Reviewing a nanobody against a DUF306 domain-containing protein

The binder covers a face of beta strands and adjoining loops on a DUF306 domain-containing protein from Bacteroidota. This surface mixes exposed aromatic and aliphatic side chains with many serines and threonines and a few charges. No experimental measurements are involved: every structure and binding effect here is a computed prediction.

Target sequence: MINRFLLIFALVTFFCCQKEDFQNNLAETILGNWNIEEGGNFFFEKDSFSASLGCNTFFGEIKITDETINFYLIASTKIGCNDQLRQLEEQFVLLLENSTLIFNIDENLAKLYNSERELIFTLYRK

Starting nanobody sequence: QVQLVESGGGLVQAGGSLTLSCVASGRTSSIDIMGWFRQAPGKEREFVAAIAVIDGSTNYADSVKGRFTISRDDAKNTVYLQMNSLKPEETAVYYCAAVTREYYDYGYDVQRYWGQGTQVTVSS

Co-folded model of the target and the binder:
């Protein structure tokens, strides 16, 4: 009886320690390829990102700190797009120039929020 | 996949010039953007210059604008960085980068590829 209770307690403390270590590595969980729910994708690296919404390709720097991403758009292709994609890309550029986003990741699902806790992106790991 | 090989790094005196080259091989038709980053000792890697392949548009970091020129030879899948009026603080490892758009299981995605880097040392 007592030994089984101690085993359960030890397992709980082990999960607590693993959770703390996992939180210290949260910035690594956003890295890689992600599909954007409404279309397009992000590719995140430690210090840079690439993205497309279906027309132009975007490229920039990022700074990832714990649960936040700061975006710094650098370059894009400048090909013509239909009006809907053009408007979407314009909104995307404005968002990335003016935003620090907070991410919440559950394995293959990431949600990115602005500082007012509005959902900006829903991402699915590729 | 895309492979990037830099060359042209070396030692140069302050005020001097140097040309870096980056040759792309592999699935080069998928490359949308090529560019240069650099990492100085004890600093984070920073953007230097980029060129969009299809339209030729360029972007430069403010610190190098007017002194550095990025260009591309489409026939050789090569991008060049002409660096003029070099300063000692521009001592760094210079990395070539490519952004690709690749088809993947009835979709596409963007990817990033990096070269191994080439050392540039600017002496006082």
């Amino acid at each position: 009886m007592i030994n089984r209770f101690l085993l359960i307690f030890a397992l709980v403390t082990f999960f607590c320690c693993q959770k703390e270590d996992f939180q210290n590595n949260l910035a690594e969980t956003i890295l890689g390829n992600w599909n954007i729910e409404e279309g397009g994708n992000f590719f995140f690296e430690k210090d840079s990102f690439s993205a497309s919404l279906g027309c132009n390709t975007f490229f920039g720097e990022i700074k990832i700190t714990d649960e936040t991403i700061n975006f710094y758009l650098i370059a894009s292709t400048k090909i013509g797009c239909n009006d809907q994609l053009r408007q979407l890309e314009e909104q995307f550029v404005l968002l990335l120039e003016n935003s620090t986003l907070i991410f919440n990741i559950d394995e293959n699902l990431a949600k990115l929020y602005n500082s007012e806790r509005e959902l900006i992106f829903t991402l699915y790991r590729k | 996949q895309v492979q990037l090989v830099e060359s042209g790094g070396g030692l140069v005196q302050a005020g001097g010039s140097l040309t870096l080259s980056c040759v792309a091989s592999g699935r080069t038709s998928s490359i949308d953007i090529m560019g240069w980053f650099r990492q100085a000792p004890g600093k984070e890697r920073e953007f230097v210059a980029a060129i969009a392949v299809i339209d030729g548009s360029t972007n430069y970091a403010d610190s190098v604008k007017g002194r550095f020129t990025i260009s591309r030879d489409d026939a050789k899948n090569t991008v060049y960085l002409q660096m003029n009026s070099l300063k000692p603080e521009e001592t760094a490892v210079y990395y070539c980068a490519a952004v690709t758009r690749e088809y993947y299981d009835y979709g596409y995605d963007v990817q990033r590829y990096w070269g191994q880097g080439t050392q540039v040392t600017v002496s006082s």

Numbering runs sequentially along each chain, without an antibody scheme, and all mutations are in the binder. Initially, CDR1 lies over the target's Thr57 and Phe59, CDR2 follows its Ala75 to Ile79 stretch, and CDR3 reaches across its Asn41 to Gly54 region, with framework residues also touching. Each candidate is built from and compared with the current lead, at first the starting nanobody.

For this binder, combining Ile33Tyr, Ala52Asn and Tyr108Val is predicted to hinder binding severely. In the lead, CDR1's Ile33 rests on the target's Thr57, Phe59 and Ser76, and CDR2's Ala52 meets its Thr77. CDR3's Tyr108 lies against target Ser52 and Gly54, hydrogen bonding to the latter's backbone. The candidate has no reliable bound structure, and this result alone cannot apportion blame.

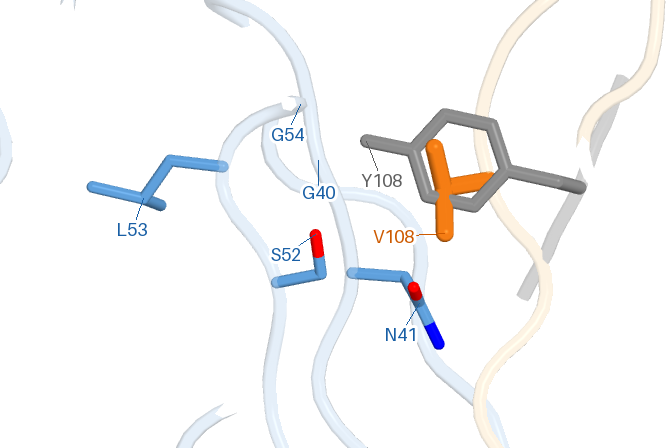
Tyr108Val laid onto the earlier design's pose near target Asn41, Ser52 and Gly54, with the old side chain gray, the new one orange and target residues blue. These views use one predicted model apiece and draw its polar contacts as dashes; some don't hold up in repeat predictions, and the text doesn't count them.

With Asn59Arg, predicted affinity declines from the current lead. This CDR2 asparagine sits against the target's Ala75. A long, charged arginine may suit that small nonpolar neighbor poorly, but its placement is too uncertain to confirm this.

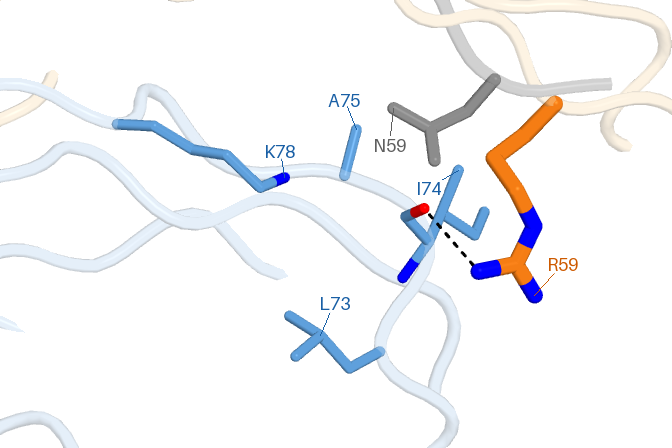
Asn59Arg beside target Ile74, Ala75 and Lys78.

For the Asp55Asn variant, we'd expect binding to be much weaker than the lead's. CDR2's Asp55 leans on the target's Lys78 and hydrogen bonds to its backbone. Asparagine has nearly the same shape, yet no dependable pose emerges, which suggests that negative charge matters beside this lysine.

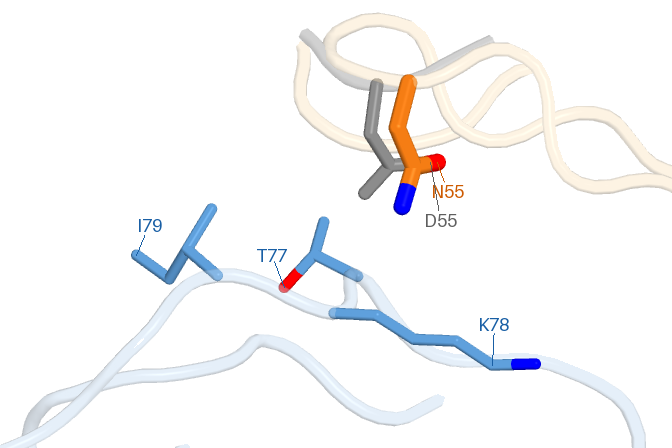
Asp55Asn near target Thr77, Lys78 and Ile79.

If Ile33Tyr were made alone, binding would probably be badly compromised. This mutation is therefore enough to produce a loss like the first candidate's. The site among target Thr57, Phe59 and Ser76 may struggle to accommodate a ring tipped with a hydroxyl, although the model settles on no arrangement that would show it.

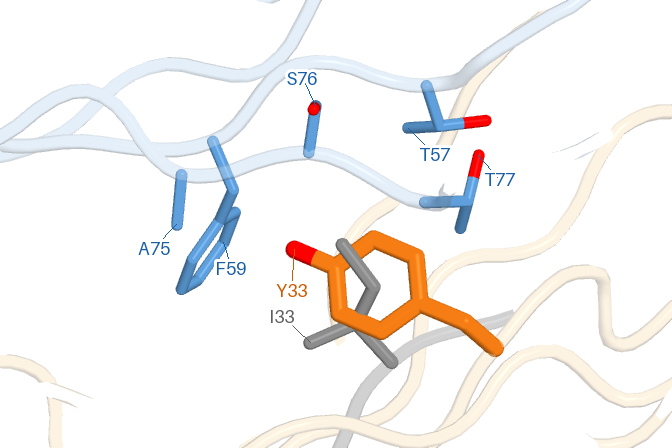
Ile33Tyr among target Thr57, Phe59 and Ser76.

Ser57Met is predicted to hinder binding. The CDR2 serine only grazes the target's Ser76 and Lys78, whereas methionine lies against Lys78, and binder Ile33 picks up target Ala75. These added contacts do not explain the decline.

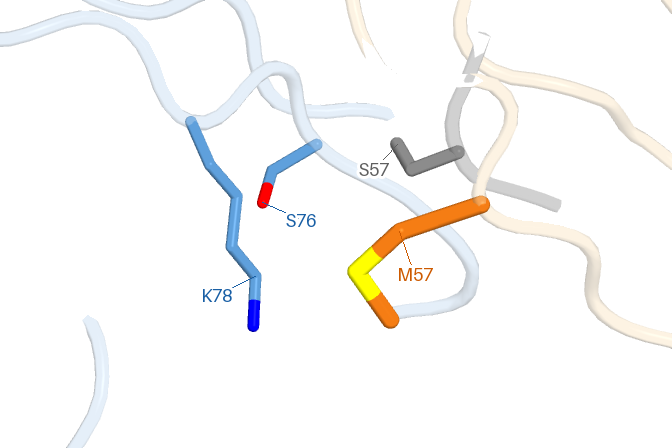
Ser57Met beside target Ser76 and Lys78.

For Val110Met, the affinity prediction is an improvement over the current lead. In CDR3, valine touches the target's Ser50 and Ala51. Methionine keeps both and extends to Asn41, Phe43, Ser52 and Thr57, while its backbone hydrogen bond moves from target Asn41 to Asn33. The longer, flexible side chain probably fills space that valine leaves open. CDR2 also gains contacts with target Ser76 and Thr77, though CDR1 and the framework give some up. Met110 is carried forward.

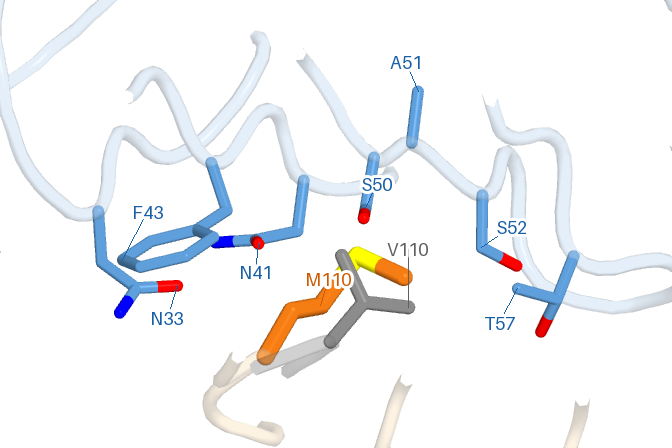
Val110Met with target Phe43, Ser50, Ala51 and Thr57.

For the variant with Asp32Glu, Ala52Leu and Ile54Val, we'd expect far weaker binding than the lead's. Binder Asp32 hydrogen bonds to target Thr57, Ala52 meets target Thr77, and Ile54 covers both Thr77 and Ile79. Lengthening the first two and shortening the third could upset a close fit, but the candidate cannot be placed reliably and the effects cannot be separated.

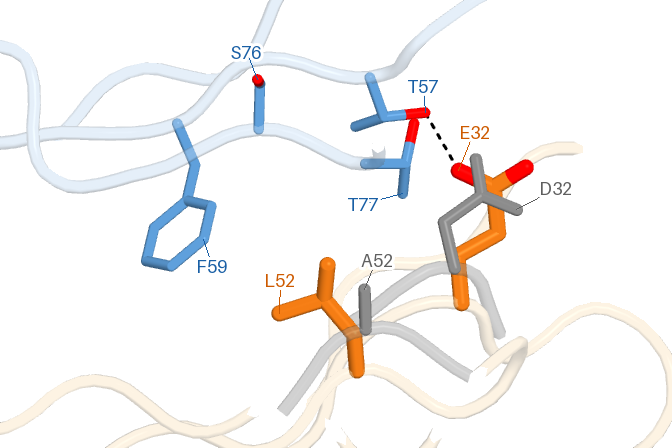
Ala52Leu and Asp32Glu near target Thr57 and Thr77.

If Arg112Thr were made, binding would probably be greatly improved. CDR3's arginine looks well engaged: it forms a salt bridge with target Glu45, hydrogen bonds to Ser48, Ser50 and the Phe49 backbone, and touches Phe59. Threonine merely brushes this patch. Elsewhere, binder Ile33 regains target Thr57 and Trp114 hydrogen bonds to target Glu45. Local contacts do not account for the gain; perhaps fitting a long, charged side chain here costs more than its bonds return. Thr112 joins the lead.

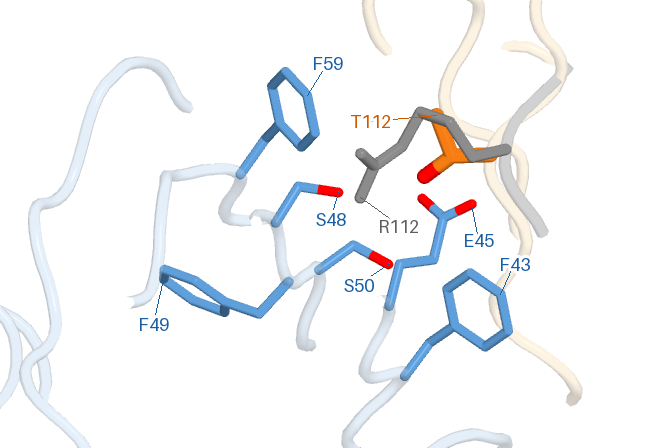
Arg112Thr facing target Glu45, Ser48, Ser50 and Phe59.

Together, the CDR3 mutations Tyr104Trp, Tyr108Gln and Asp109Asn are predicted to be roughly binding-neutral. Tyr104 hardly reaches target Lys126, and tryptophan makes no lasting contact. Gln108 gives up the tyrosine's contacts with target Gly40, Ser52 and Gly54, but keeps backbone hydrogen bonds to Asn41 and Lys126 and adds a side-chain bond to Asn41. Asn109 trades the salt bridge to Lys126 for a hydrogen bond. This edge appears tolerant, and the lead is unchanged.

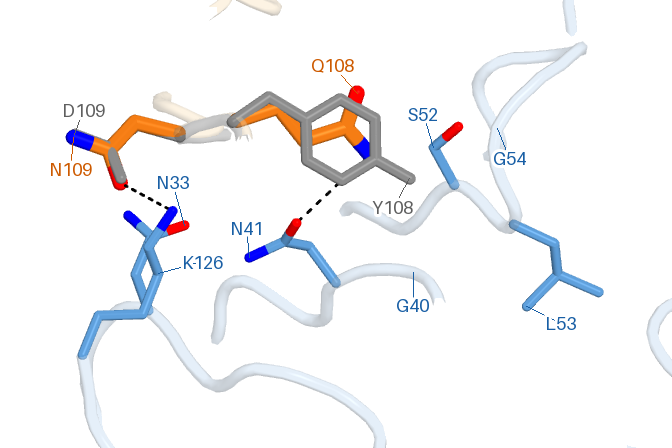
Tyr108Gln and Asp109Asn near target Asn41, Gly54 and Lys126.

With Asp55Ile, computed affinity falls below the current lead's. Isoleucine still touches the target's Lys78 but cannot make the aspartate's hydrogen bond to its backbone, and binder Ile54 loses target Thr77. Both replacements at position 55 remove the charge and both fare worse, pointing to a preference for the carboxylate.

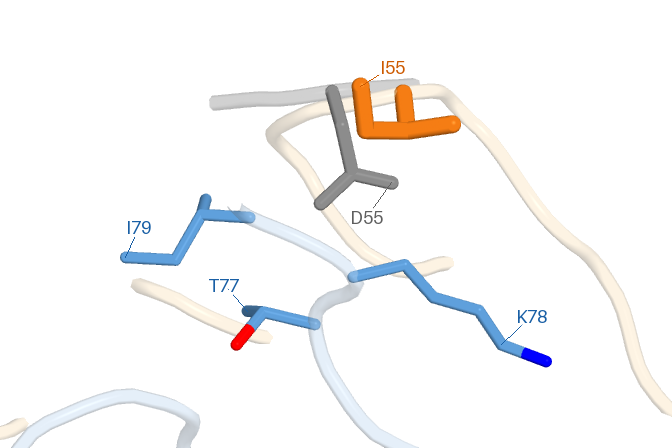
Asp55Ile near target Thr77, Lys78 and Ile79.

For the variant with Thr100Val, Tyr103Asp and Thr112His, we'd expect stronger binding than the lead's. CDR3 positions 100 and 103 have no persistent target contact before or after. Where threonine was barely engaged, His112 nestles against target Phe43, Glu45, Ser48, Phe49, Ser50 and Phe59, hydrogen bonding to the glutamate and both serines. A compact polar ring plausibly suits this mixed aromatic and polar patch, though the other mutations may contribute indirectly. Binder Phe37 gains target Glu61 and Arg101 bonds to target Thr57, while Ile33 leaves Thr57 and the salt bridge from binder Arg45 to target Asp47 disappears. All three mutations are carried forward.

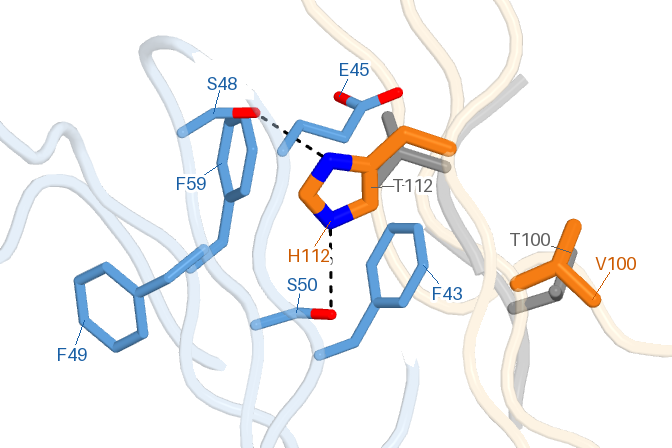
Thr112His and Thr100Val, with target Phe43, Glu45, Ser48, Ser50 and Phe59.

If Tyr108His were made, binding would probably be little changed. Histidine retains target Gly40 and Asn41 and the backbone hydrogen bond to Lys126, while exchanging Gly54 for contact and a hydrogen bond with Ser52. The trade appears even, and Tyr108 stays.

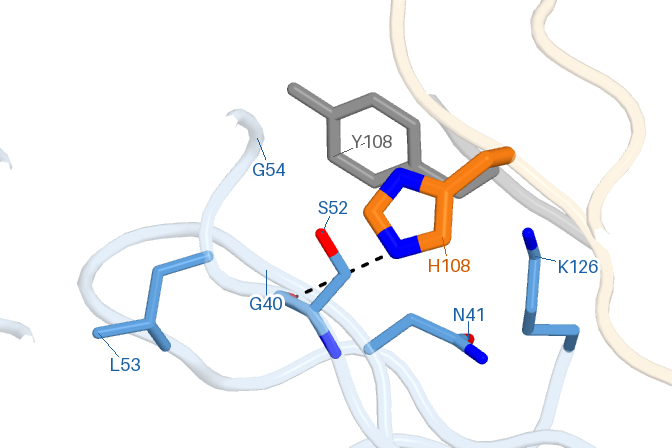
Tyr108His near target Gly40, Asn41, Ser52 and Lys126.

Ala52Trp is predicted to hinder binding sharply. Tryptophan touches target Thr77 as alanine does, but binder Ile54 loses Thr77, and Asp55 loses both its packing and its hydrogen bond with target Lys78. The large ring probably wedges CDR2 away from the surface, and recovering the salt bridge to target Asp47 does not compensate.

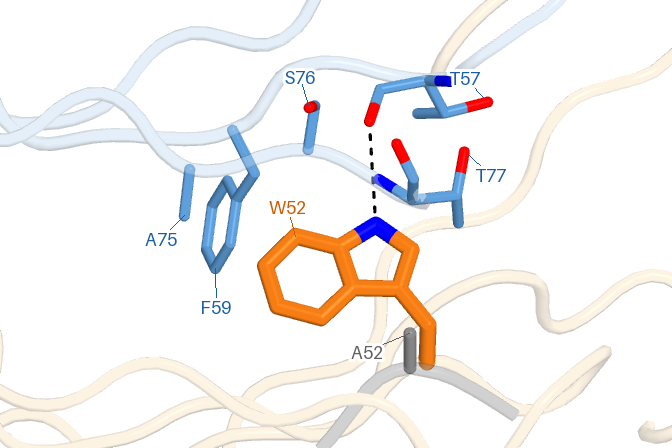
Ala52Trp near target Ala75, Ser76 and Thr77.

With Ile33Phe, Tyr108Val and Met110Phe together, predicted affinity shows no real departure from the current lead. Ile33 now touches only target Ser76, whereas phenylalanine also reaches Thr57, Phe59, Ala75 and Thr77. Val108 drops target Gly40 and Gly54 but holds Asn41 and Lys126, and Phe110 keeps methionine's contacts while adding target Ser52. CDR2, however, loses packing on target Thr77 and Lys78, so gains and losses may cancel. A ring can evidently fit at position 33 in this combination, so tyrosine's earlier result may reflect its hydroxyl or the different background. The lead is retained.

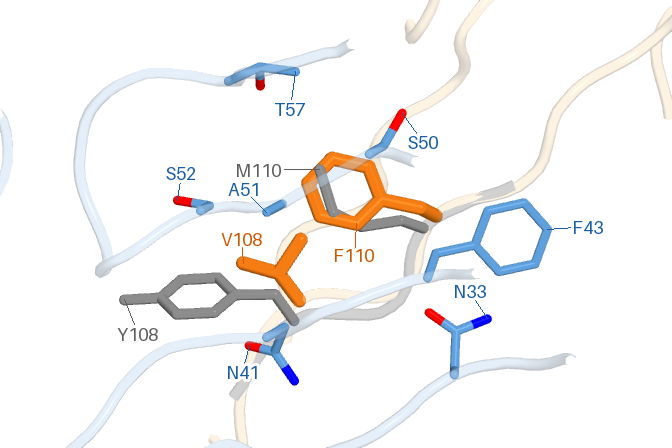
Met110Phe and Tyr108Val near target Asn41, Phe43, Ser50 and Thr57.

For the His112Gln variant, we'd expect weaker binding than the lead's. Glutamine still hydrogen bonds to target Glu45 and Ser48 and touches Phe43 and Phe59, but loses the bond to Ser50 and the packing along Ser48 to Ser50. Binder Arg101 and Met110 also lose contacts with target Thr57, though Ile33 regains it. This single mutation supports the inference that histidine's ring offers a fit that a flexible amide cannot match.

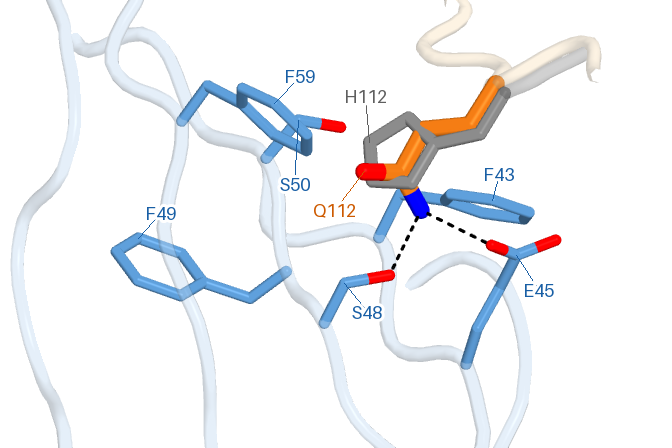
His112Gln facing target Glu45, Ser48, Phe49 and Ser50.

If Asp32Lys were made, binding would probably be about the same. Lysine loses the aspartate's hydrogen bond to target Thr57 but still rests against it, while binder Ile33 gains that threonine and Met110 loses it. Neither the bond nor the negative charge seems essential, and Asp32 stays.

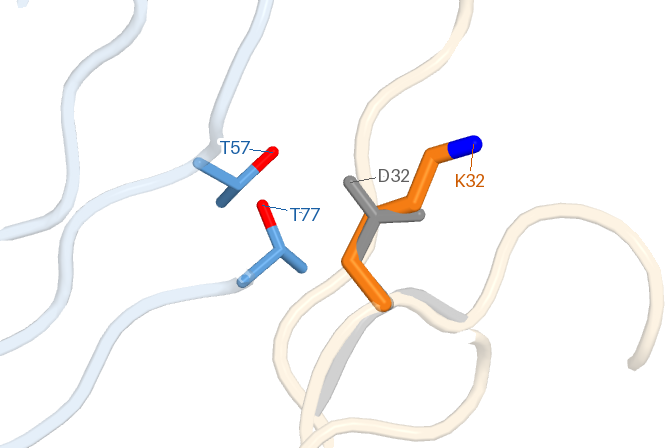
Asp32Lys near target Thr57 and Thr77.

Tyr108Val alone is predicted to be essentially binding-neutral. Valine gives up target Gly40 and Gly54 but keeps Asn41 and the backbone hydrogen bond to Lys126, with some packing lost by binder Ser57, Arg101 and Met110. That bond survives every modelled replacement here, which may explain why the side chain matters little. The lead is unchanged.

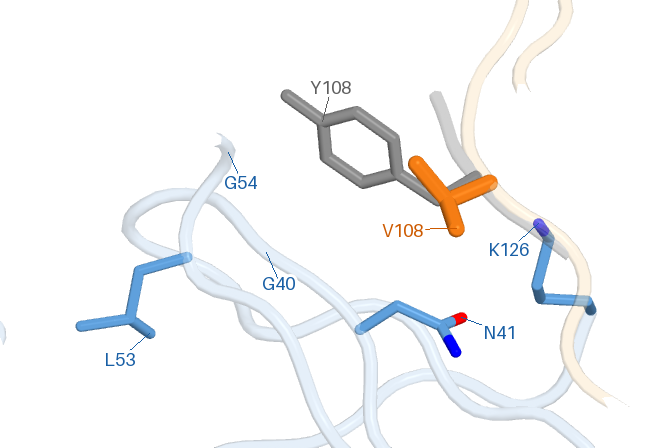
Tyr108Val near target Gly40, Asn41, Gly54 and Lys126.

The best design overall carries Thr100Val, Tyr103Asp, Val110Met and Arg112His. Its interface is modelled with confidence, and it is predicted to bind far better than the starting nanobody.

Final sequence: QVQLVESGGGLVQAGGSLTLSCVASGRTSSIDIMGWFRQAPGKEREFVAAIAVIDGSTNYADSVKGRFTISRDDAKNTVYLQMNSLKPEETAVYYCAAVVREDYDYGYDMQHYWGQGTQVTVSS

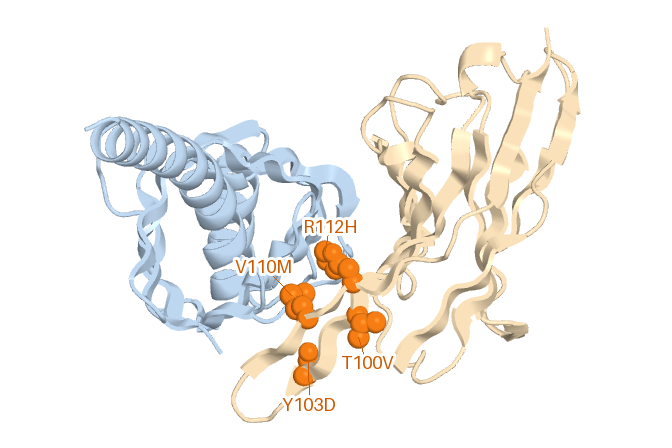
The final complex, with the target pale blue, the binder pale orange and side chains that differ from the start as orange spheres.

Against this target, the predictions favor a well-fitted CDR3 and an undisturbed CDR2. Binder position 110 wants a sizeable hydrophobic side chain, such as methionine, over target Phe43, Ser50 and Ala51. Position 112 does best with histidine, which bonds to target Glu45, Ser48 and Ser50 between the phenylalanines; arginine is disfavored despite its salt bridge, and glutamine falls short of histidine. Along the target's Ala75 to Ile79 stretch, the models favor a small residue at binder position 52 and aspartate at 55, and argue against Trp52, Met57 and Arg59. Position 33 is best kept nonpolar, avoiding tyrosine. Positions 32 and 108 tolerate more variety, but no substitution tried there brings a predicted gain.